# Designing a minibinder for an ABC transporter ATPase from Sphingobacteriaceae

Target sequence: MHQFSETSRVWIFQADRELSPDEIKWAFPKLQGFINEWKAHGHALAAHTEIRYNRFIIVMVDEDNAAASGCSIDSLHRFMQEVEKALNVRLFDRLNIAYKENGKVVSVGHTAFEELLRSGRVTASTIVFNNLAATKKALDEDWEIPLVQSWHAQFFQ

Starting binder sequence: GLSRAQQRRLLRRLDPTMRLLTDEQMNEFIDTSEAWKEAKGNKERREEAVARMSEIIEEAMEAQ

Modelled complex:
């Protein structure tokens, strides 16, 4: 039973393409191995990892006992860079925008997304992914959101 | 907060498709978006809100 607090810290790494079943079979044991040995200041971190939509690698730490340090976060990033190289995939491209279309998750670069919006293929109601969600609460409640809500929070205060 | 008229102007600036909506359609869209936000934790109600927002846009596009 995975009972992570709502304030558990979250990192979301979005692939710029869908990962194949074989790529996931390769990656997931390595992800699990990394978090099983992941530490801050010599203390094991209470961590969890999962892959959603064959595209998002999610890492979570319940910081009640030990919090991630700058060095811990650096090691996570180095590990994810190794995954990038092994799969020939981008995991740190903040200009790659994922959205739901016809029951599937797809992604495009920022310029292509602007054109989809201009043409009406995506709209203010299209579900996008707020990868700035940094807590379990935000991941559970505010990660998959309509595009209007991602812009919208600023003017409905 | 913004007035309803200010909200409509902002959304039309941000998303050109919103320019196809009448003020009445835009008001319902905004209300539905607010209902989505208030339905935090209710998957069914949130899905209904997204579906209704999509329908409003489709109705406006079909009227062109």
């Amino acid at each position: 039973m995975h009972q992570f607090s709502e304030t558990s810290r979250v990192w979301i790494f979005q692939a710029d393409r869908e990962l194949s079943p074989d790529e996931i079979k390769w990656a997931f044991p390595k992800l699990q191995g990394f978090i099983n040995e992941w530490k801050a200041h010599g203390h094991a971190l209470a961590a969890h990892t999962e892959i959603r939509y064959n595209r998002f690698i999610i890492v979570m730490v319940d910081e009640d006992n030990a919090a991630a340090s700058g060095c811990s976060i650096d090691s996570l990033h180095r590990f994810m860079q190794e995954v990038e190289k092994a799969l020939n995939v981008r995991l740190f491209d903040r200009l790659n925008i994922a959205y739901k279309e016809n029951g599937k998750v797809v992604s495009v670069g920022h310029t292509a997304f602007e054109e989809l919006l201009r043409s009406g293929r995506v709209t203010a109601s299209t579900i996008v992914f707020n990868n700035l969600a940094a807590t379990k609460k935000a991941l559970d409640e505010d990660w998959e959101i309509p595009l209007v809500q991602s812009w919208h929070a600023q003017f409905f205060q | 907060g913004l007035s309803r008229a200010q909200q409509r102007r902002l959304l039309r600036r941000l998303d050109p498709t919103m320019r196809l909506l009448t003020d009445e359609q835009m008001n319902e869209f905004i209300d539905t978006s607010e209902a989505w936000k208030e339905a935090k934790g209710n998957k069914e109600r949130r899905e209904e809100a997204v579906a209704r927002m999509s329908e409003i846009i489709e109705e406006a596009m079909e009227a062109q």

The site on this ATPase lies near the end of the chain shown. It includes helical residues (Leu117, Arg118, Glu141 and much of Leu147 to Phe155), strand residues (Ile127, Glu144 to Pro146) and loops (Gly120, Thr123 to Ser125, Asp142, Phe156, Gln157). The binder is a helical protein of 64 residues, and each round alters the best design so far. All structures and interface effects described here are computed, not measured.

## Round 1: P16M/F29Y

Problem: The binder's Pro16, in helix 2, grazes the target's Arg118. Its Phe29, in helix 3, rests on target Ala124, Ser125 and Val148. What do methionine and tyrosine do here?

Solution: The pair is predicted to destabilize the complex greatly and is dropped. No reliable binding pose emerges. Burying a tyrosine hydroxyl could be costly, but the two effects cannot be separated.

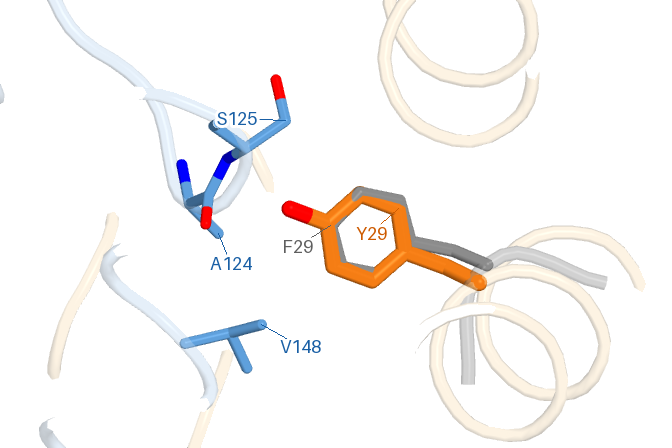
F29Y near Ala124, Ser125 and Val148, with the old side chain gray, the new one orange and target residues blue. Dashes in these pictures mark polar contacts in a single prediction; a bond that most other predictions lack is treated as absent in the text.

## Round 2: M53T

Problem: Met53, in binder helix 4, lies against the target's Pro146. How does threonine compare?

Solution: Predicted affinity decreases sharply, so methionine stays. The variant cannot be placed confidently on the target. Threonine is short, polar and less suited to helices, and probably cannot cover the proline ring as well.

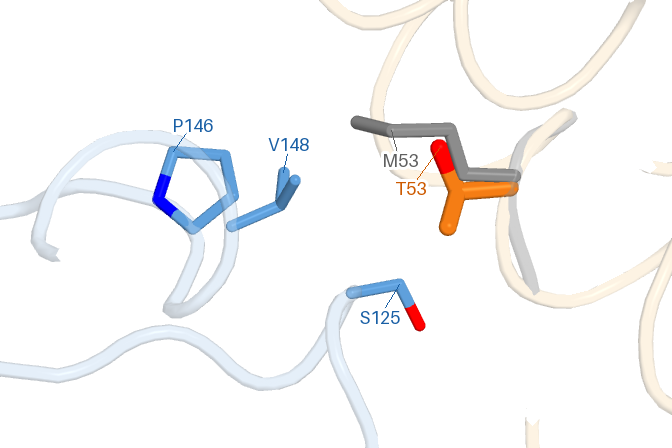
M53T, overlaid on the earlier pose, with target Ser125, Pro146 and Val148.

## Round 3: L2E

Problem: Leu2, in the binder's opening loop, only brushes target Phe155. What follows if it becomes glutamate?

Solution: Predicted affinity decreases, and leucine is kept. Glu2 finds no lasting partner. Binder Leu10 loses Phe155, while Leu14 and Asp15 lose Trp151, with Leu14 moving toward Ala124, Leu147 and Val148. A charge near this aromatic patch may shift helix 1.

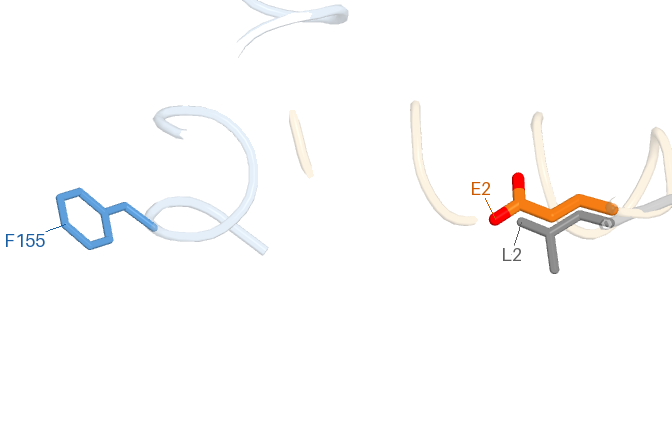
L2E beside target Phe155.

## Round 4: L14M

Problem: Leu14, in binder helix 1, sits against the target's Trp151 and Phe155. How does an unbranched methionine fare?

Solution: The change is predicted to stabilize the complex and is carried forward. Met14 touches the same rings, while binder Asp15 loses Trp151. The contacts alone do not explain the gain, though a flexible, sulfur-containing chain may fit aromatic faces better.

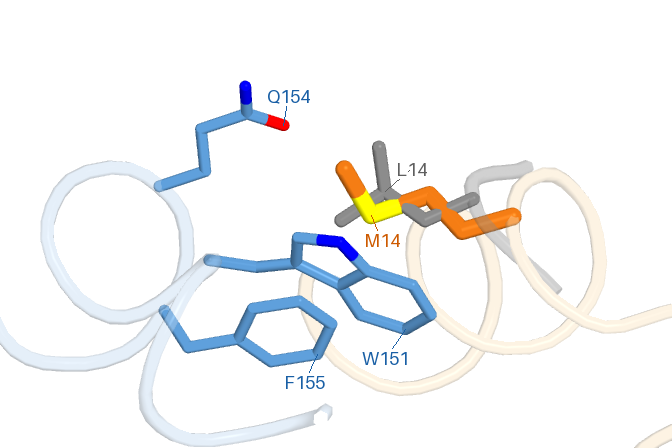
L14M with target Trp151, Gln154 and Phe155.

## Round 5: F29L/S33A

Problem: In binder helix 3, Phe29 covers target Ala124, Ser125 and Val148, and Ser33 hydrogen-bonds to Gln149 through both side chain and backbone. What is the effect of trimming both?

Solution: A large predicted destabilization rules out the pair. No dependable pose is found. Alanine lacks serine's hydroxyl and leucine covers less surface than phenylalanine, so either could contribute.

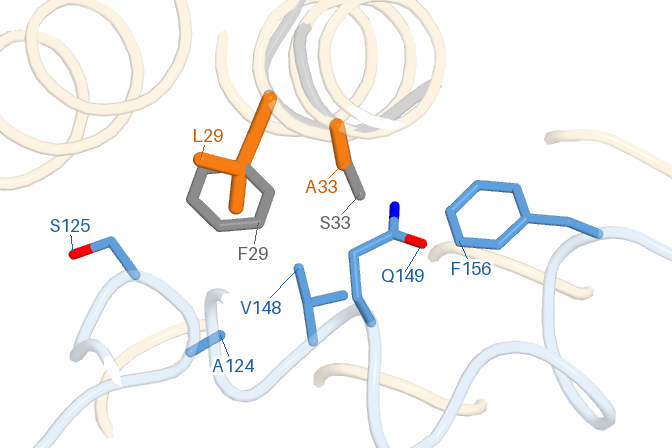
F29L/S33A, overlaid on the earlier pose, with target Ala124, Ser125, Val148, Gln149 and Phe156.

## Round 6: L10I/I57A

Problem: The binder's Leu10, in helix 1, contacts target Gln154 and Phe155, while Ile57, in helix 4, contacts Thr123. What happens with isoleucine and alanine, respectively?

Solution: Predicted affinity decreases steeply, and neither change is kept. Ile10 holds only Phe155, Ala57 has no steady contact, and binder Val50 loses Pro146. Helix 4 may be less well anchored, although the change at 10 could share responsibility.

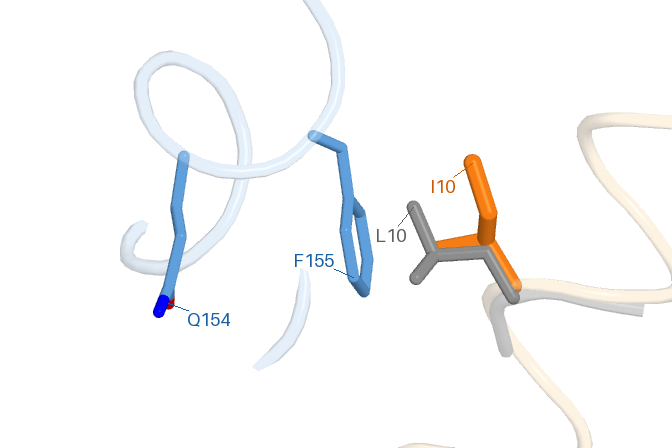
L10I with target Gln154 and Phe155.

## Round 7: M14Q/W36F

Problem: Binder Met14 lies on the target's Trp151 and Phe155. Trp36, in binder helix 3, spans Ile145, Pro146 and Gln149. How do glutamine and phenylalanine compare?

Solution: Together they are predicted to destabilize the complex severely and are discarded. The binding pose becomes uncertain. Glutamine brings a polar amide to an aromatic patch and phenylalanine offers a smaller ring, and either might be responsible.

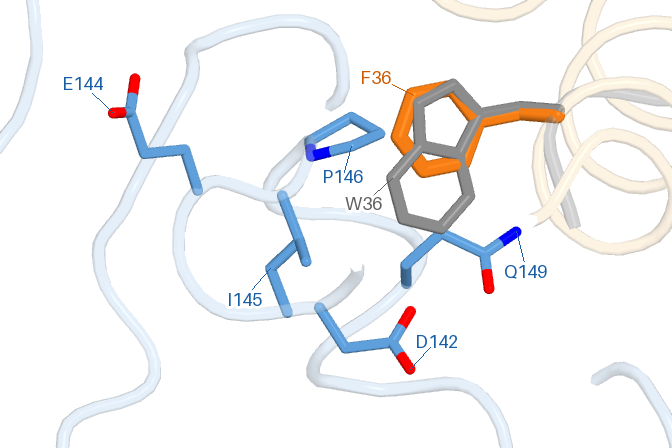
W36F, overlaid on the earlier pose, with target Asp142, Glu144, Ile145, Pro146 and Gln149.

## Round 8: K37R

Problem: Lys37, in binder helix 3, lightly touches target Gln149, His152 and Phe156. What does exchanging one positive side chain for another do?

Solution: Predicted affinity decreases greatly, so lysine remains. The variant has no trustworthy pose in this background, which lysine's faint contacts do not explain.

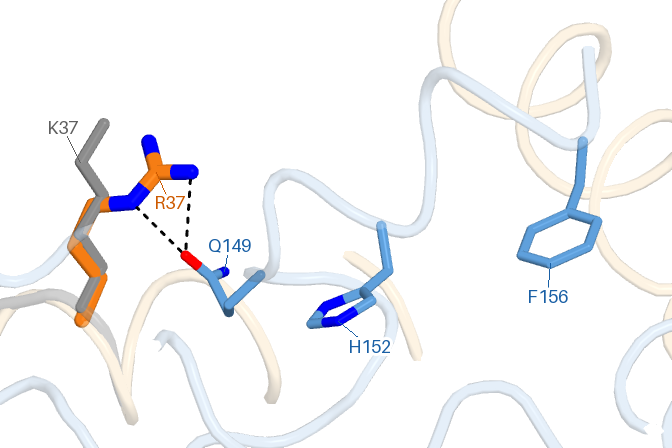
K37R near target Gln149, His152 and Phe156.

## Round 9: L10S/P16M

Problem: Binder Leu10 packs against the target's Gln154 and Phe155, and Pro16 now rests on Arg118. What do serine and methionine bring?

Solution: Predicted affinity is about the same, and the pair is not adopted. Ser10 hydrogen-bonds to Gln157, and Met16 keeps Arg118. Binder Leu11 and Met14 lose Trp151, while Met14 picks up Ala124, Ala153 and Phe156. Gains and losses may cancel. Methionine is tolerated at 16 here, which casts some suspicion on F29Y in round 1.

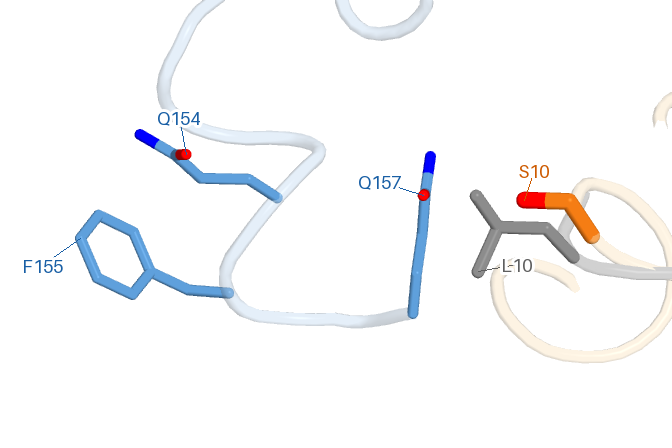
L10S with target Gln154, Phe155 and Gln157.

## Round 10: I57E

Problem: Ile57, in binder helix 4, leans on Thr123 in a target loop. What happens when it becomes a charged glutamate?

Solution: The change is predicted to stabilize the complex greatly and joins the best design so far. Glu57 packs against Thr123 and Ser125 and hydrogen-bonds to both, including the Ser125 backbone. Elsewhere, binder Leu2 gains Phe155, Asp15 regains Trp151 and Thr17 reaches Thr123. The loop's hydroxyls and backbone probably suit a carboxylate, which can accept hydrogen bonds that isoleucine cannot.

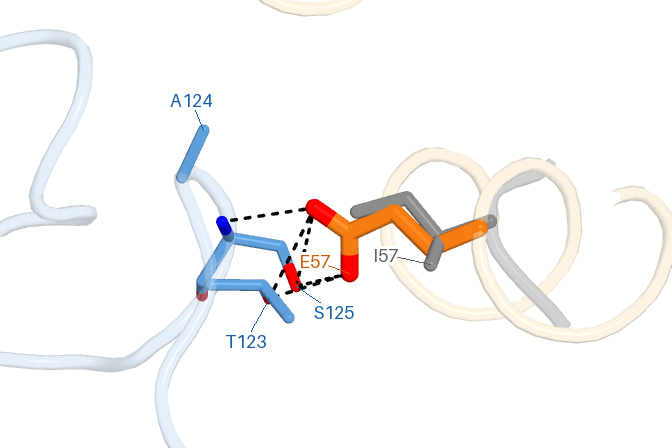
I57E with target Thr123, Ala124 and Ser125.

## Round 11: V50R

Problem: Val50, in binder helix 4, meets Ile127 on a target strand. How does arginine fare?

Solution: With a decrease in predicted affinity, valine stays. Arg50 still touches Ile127 but gains no hydrogen bond or salt bridge. A bulky, unpaired charge probably suits this nonpolar spot poorly.

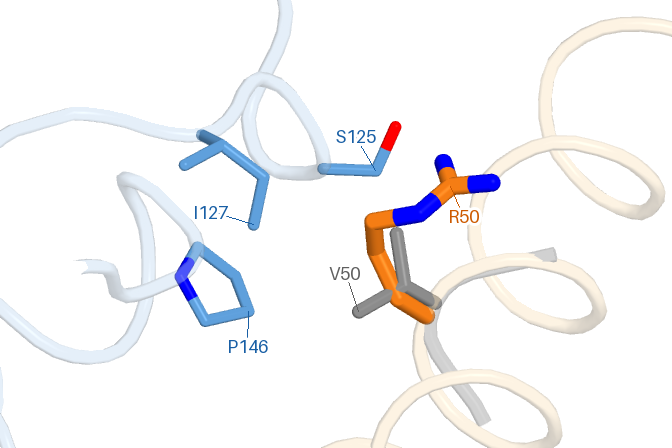
V50R with target Ser125, Ile127 and Pro146.

## Round 12: M18A/F29L

Problem: The binder's Met18, in helix 2, and Phe29 both contact target Ala124, with Phe29 also reaching Ser125 and Val148. What if both shrink?

Solution: The complex is predicted to be much less stable, and the pair is dropped. Ala18 has no steady contact, and Leu29 only skims Ala124. Binder Leu11 loses Phe155 and Thr17 loses Thr123, while Glu57 trades packing on Ser125 for a bond to the Ala124 backbone. Shrinking both may leave Ala124 poorly covered.

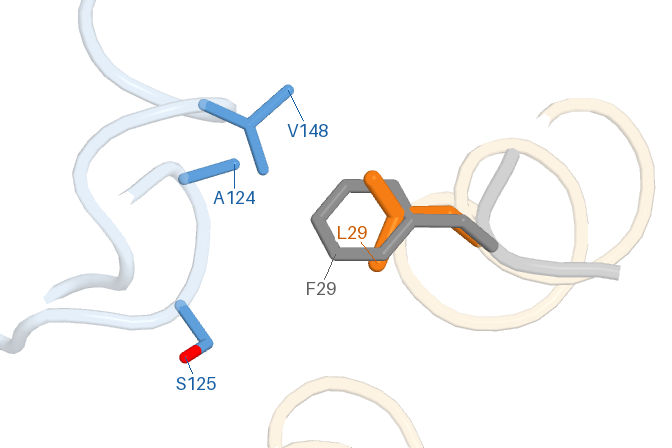
F29L with target Ala124, Ser125 and Val148.

## Round 13: L2M

Problem: Binder Leu2 now packs against the target's Phe155. What does methionine do there?

Solution: Predicted affinity is essentially unchanged, so leucine remains. Met2 makes the same contact, suggesting that either nonpolar chain serves.

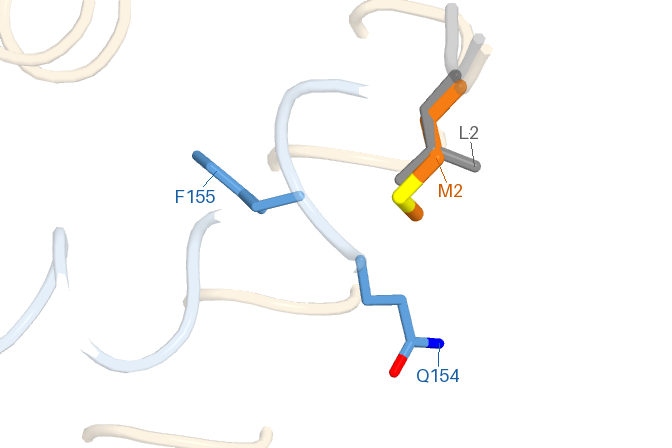
L2M with target Gln154 and Phe155.

## Round 14: M18F/V50I

Problem: Binder Met18 touches target Ala124, and Val50 touches Ile127. What is the effect of bulkier nonpolar residues at both positions?

Solution: Predicted affinity decreases markedly, and both changes are set aside. Phe18 keeps Ala124, and Ile50 adds Pro146 to Ile127. Binder Thr17 loses Thr123, and Glu57 again exchanges Ser125 packing for an Ala124 backbone bond. The extra bulk may disturb the fit along this loop, though neither change is tested alone.

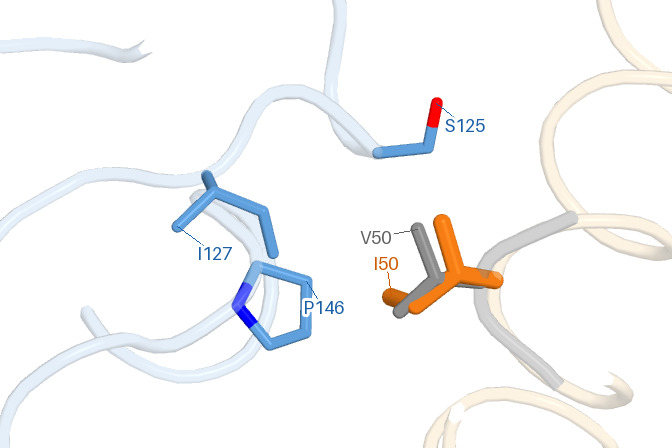
V50I with target Ser125, Ile127 and Pro146.

## Round 15: D15F/K37R

Problem: Asp15, in a binder loop, contacts target Leu117 and Trp151 and hydrogen-bonds to the Ala124 backbone. Lys37 now packs against His152 and hydrogen-bonds to it. How do phenylalanine and arginine compare?

Solution: The pair is predicted to stabilize the complex, and both changes are carried forward. Phe15 gives up the hydrogen bond but nestles among Leu117, Thr123, Ala124, Leu147, Val148 and Trp151. Arg37 keeps lysine's contacts. Binder Thr17 gains Gly120 and Leu11 loses Trp151, while Glu57 swaps Ser125 packing for an Ala124 backbone bond.

Filling a largely nonpolar pocket is a plausible source of the gain, but D15F is not tested alone. The contrast with round 8 suggests that arginine's effect depends on the surrounding design.

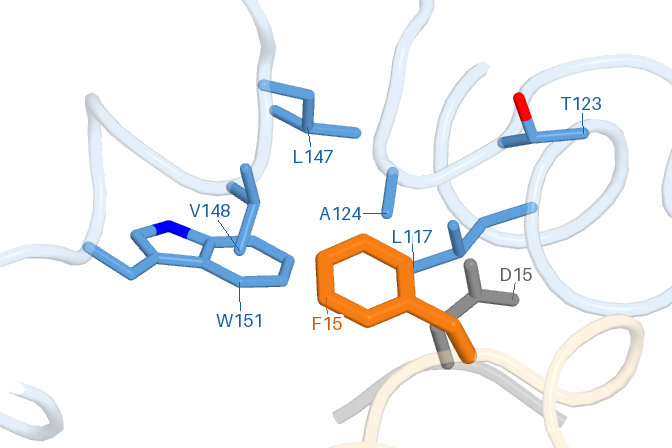
D15F with target Leu117, Thr123, Ala124, Leu147, Val148 and Trp151.

## Round 16: Q7F

Problem: Gln7, in binder helix 1, just brushes the target's Phe156. What does an aromatic ring do here?

Solution: Little changes in the predicted stability, and glutamine stays. Phe7 merely grazes His152, so it probably buries too little surface to matter.

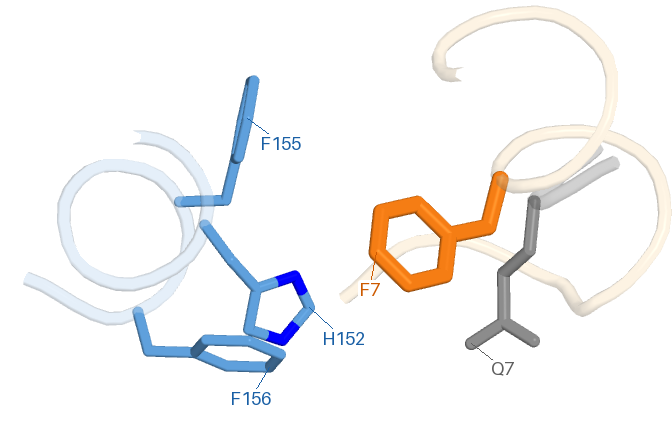
Q7F near target His152, Phe155 and Phe156.

## Round 17: L11W/E34T

Problem: The binder's Leu11, in helix 1, contacts target Phe155, and Glu34, in helix 3, barely reaches Gln149. What follows from tryptophan and threonine?

Solution: Predicted affinity holds about level, and neither change is adopted. Trp11 moves onto Val148, while Thr34 has no steady partner. Binder Phe29 loses Val148 and Phe15 loses Thr123, so the large ring seems only to redistribute packing.

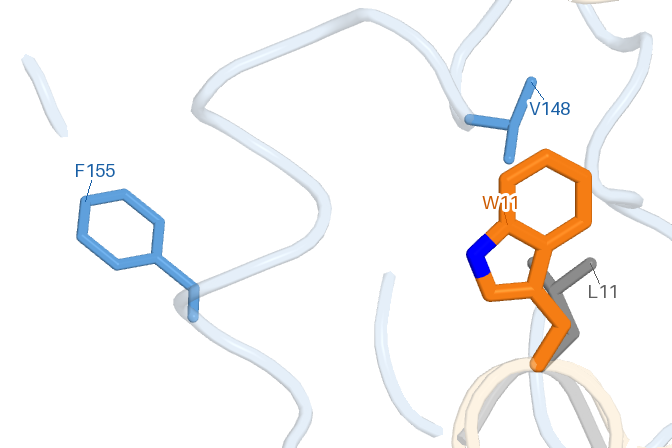
L11W with target Val148 and Phe155.

## Round 18: L2I/F29M

Problem: Binder Leu2 now only grazes target Phe155, while Phe29 rests on Ala124 and Val148. How do isoleucine and methionine fare?

Solution: The complex is predicted to be about as stable as before, and the pair is not kept. Ile2 packs against Phe156, while Met29 makes no steady contact. The ring at 29 appears dispensable here, perhaps because Phe15 also covers Ala124 and Val148, or because Ile2 compensates.

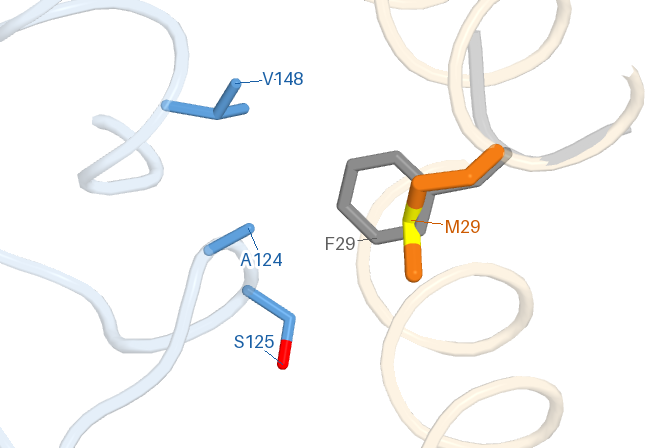
F29M with target Ala124, Ser125 and Val148.

## The final design

The best design overall comes from round 15 and carries L14M/D15F/K37R/I57E. Its interface is modelled with confidence, and its predicted affinity is far higher than that of the starting binder.

Final binder sequence: GLSRAQQRRLLRRMFPTMRLLTDEQMNEFIDTSEAWREAKGNKERREEAVARMSEIEEEAMEAQ

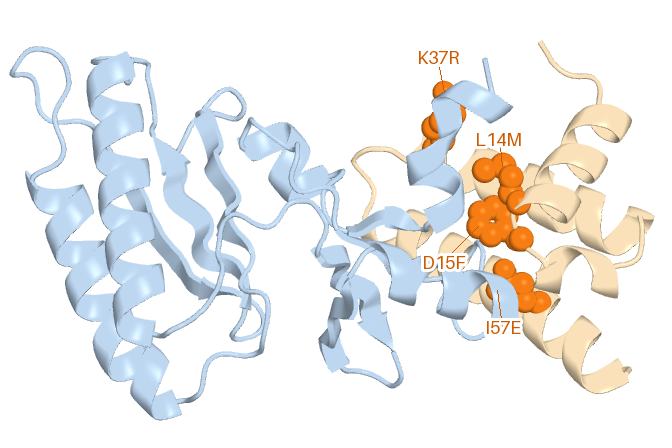
The whole final complex, with the target pale blue, the binder pale orange and side chains that differ from the start as orange spheres.

## What this target wants from a binder

The predictions favor a hydrogen-bond acceptor for the target's Thr123 to Ser125 loop, supplied by glutamate at binder position 57, the largest gain from a single change. Beside it, they favor nonpolar packing: methionine at 14 against Trp151 and, as part of a pair of changes, phenylalanine at 15 in the pocket lined by Leu117, Leu147, Val148 and Trp151.

Around the target's Ile127 and Pro146, the favored binder residues are a compact Val50, a long, nonpolar Met53 and the broad ring of Trp36, though Trp36 is never varied alone. Polar contacts complete the modelled interface. Binder Ser33 bonds to Gln149 and Arg37 to His152, while Lys40 and Arg46, both untested, form salt bridges with Asp142.

The predictions disfavor glutamate at binder position 2, arginine at 50 and threonine at 53. They also advise caution with resizing Met18 or placing leucine or tyrosine at 29, although that evidence comes only from paired changes. Positions 7 and 11 appear more forgiving, as does 2 if it stays nonpolar. Arginine at 37 is favored only in the company of Phe15 and Glu57, so even a conservative change needs judging within the whole design.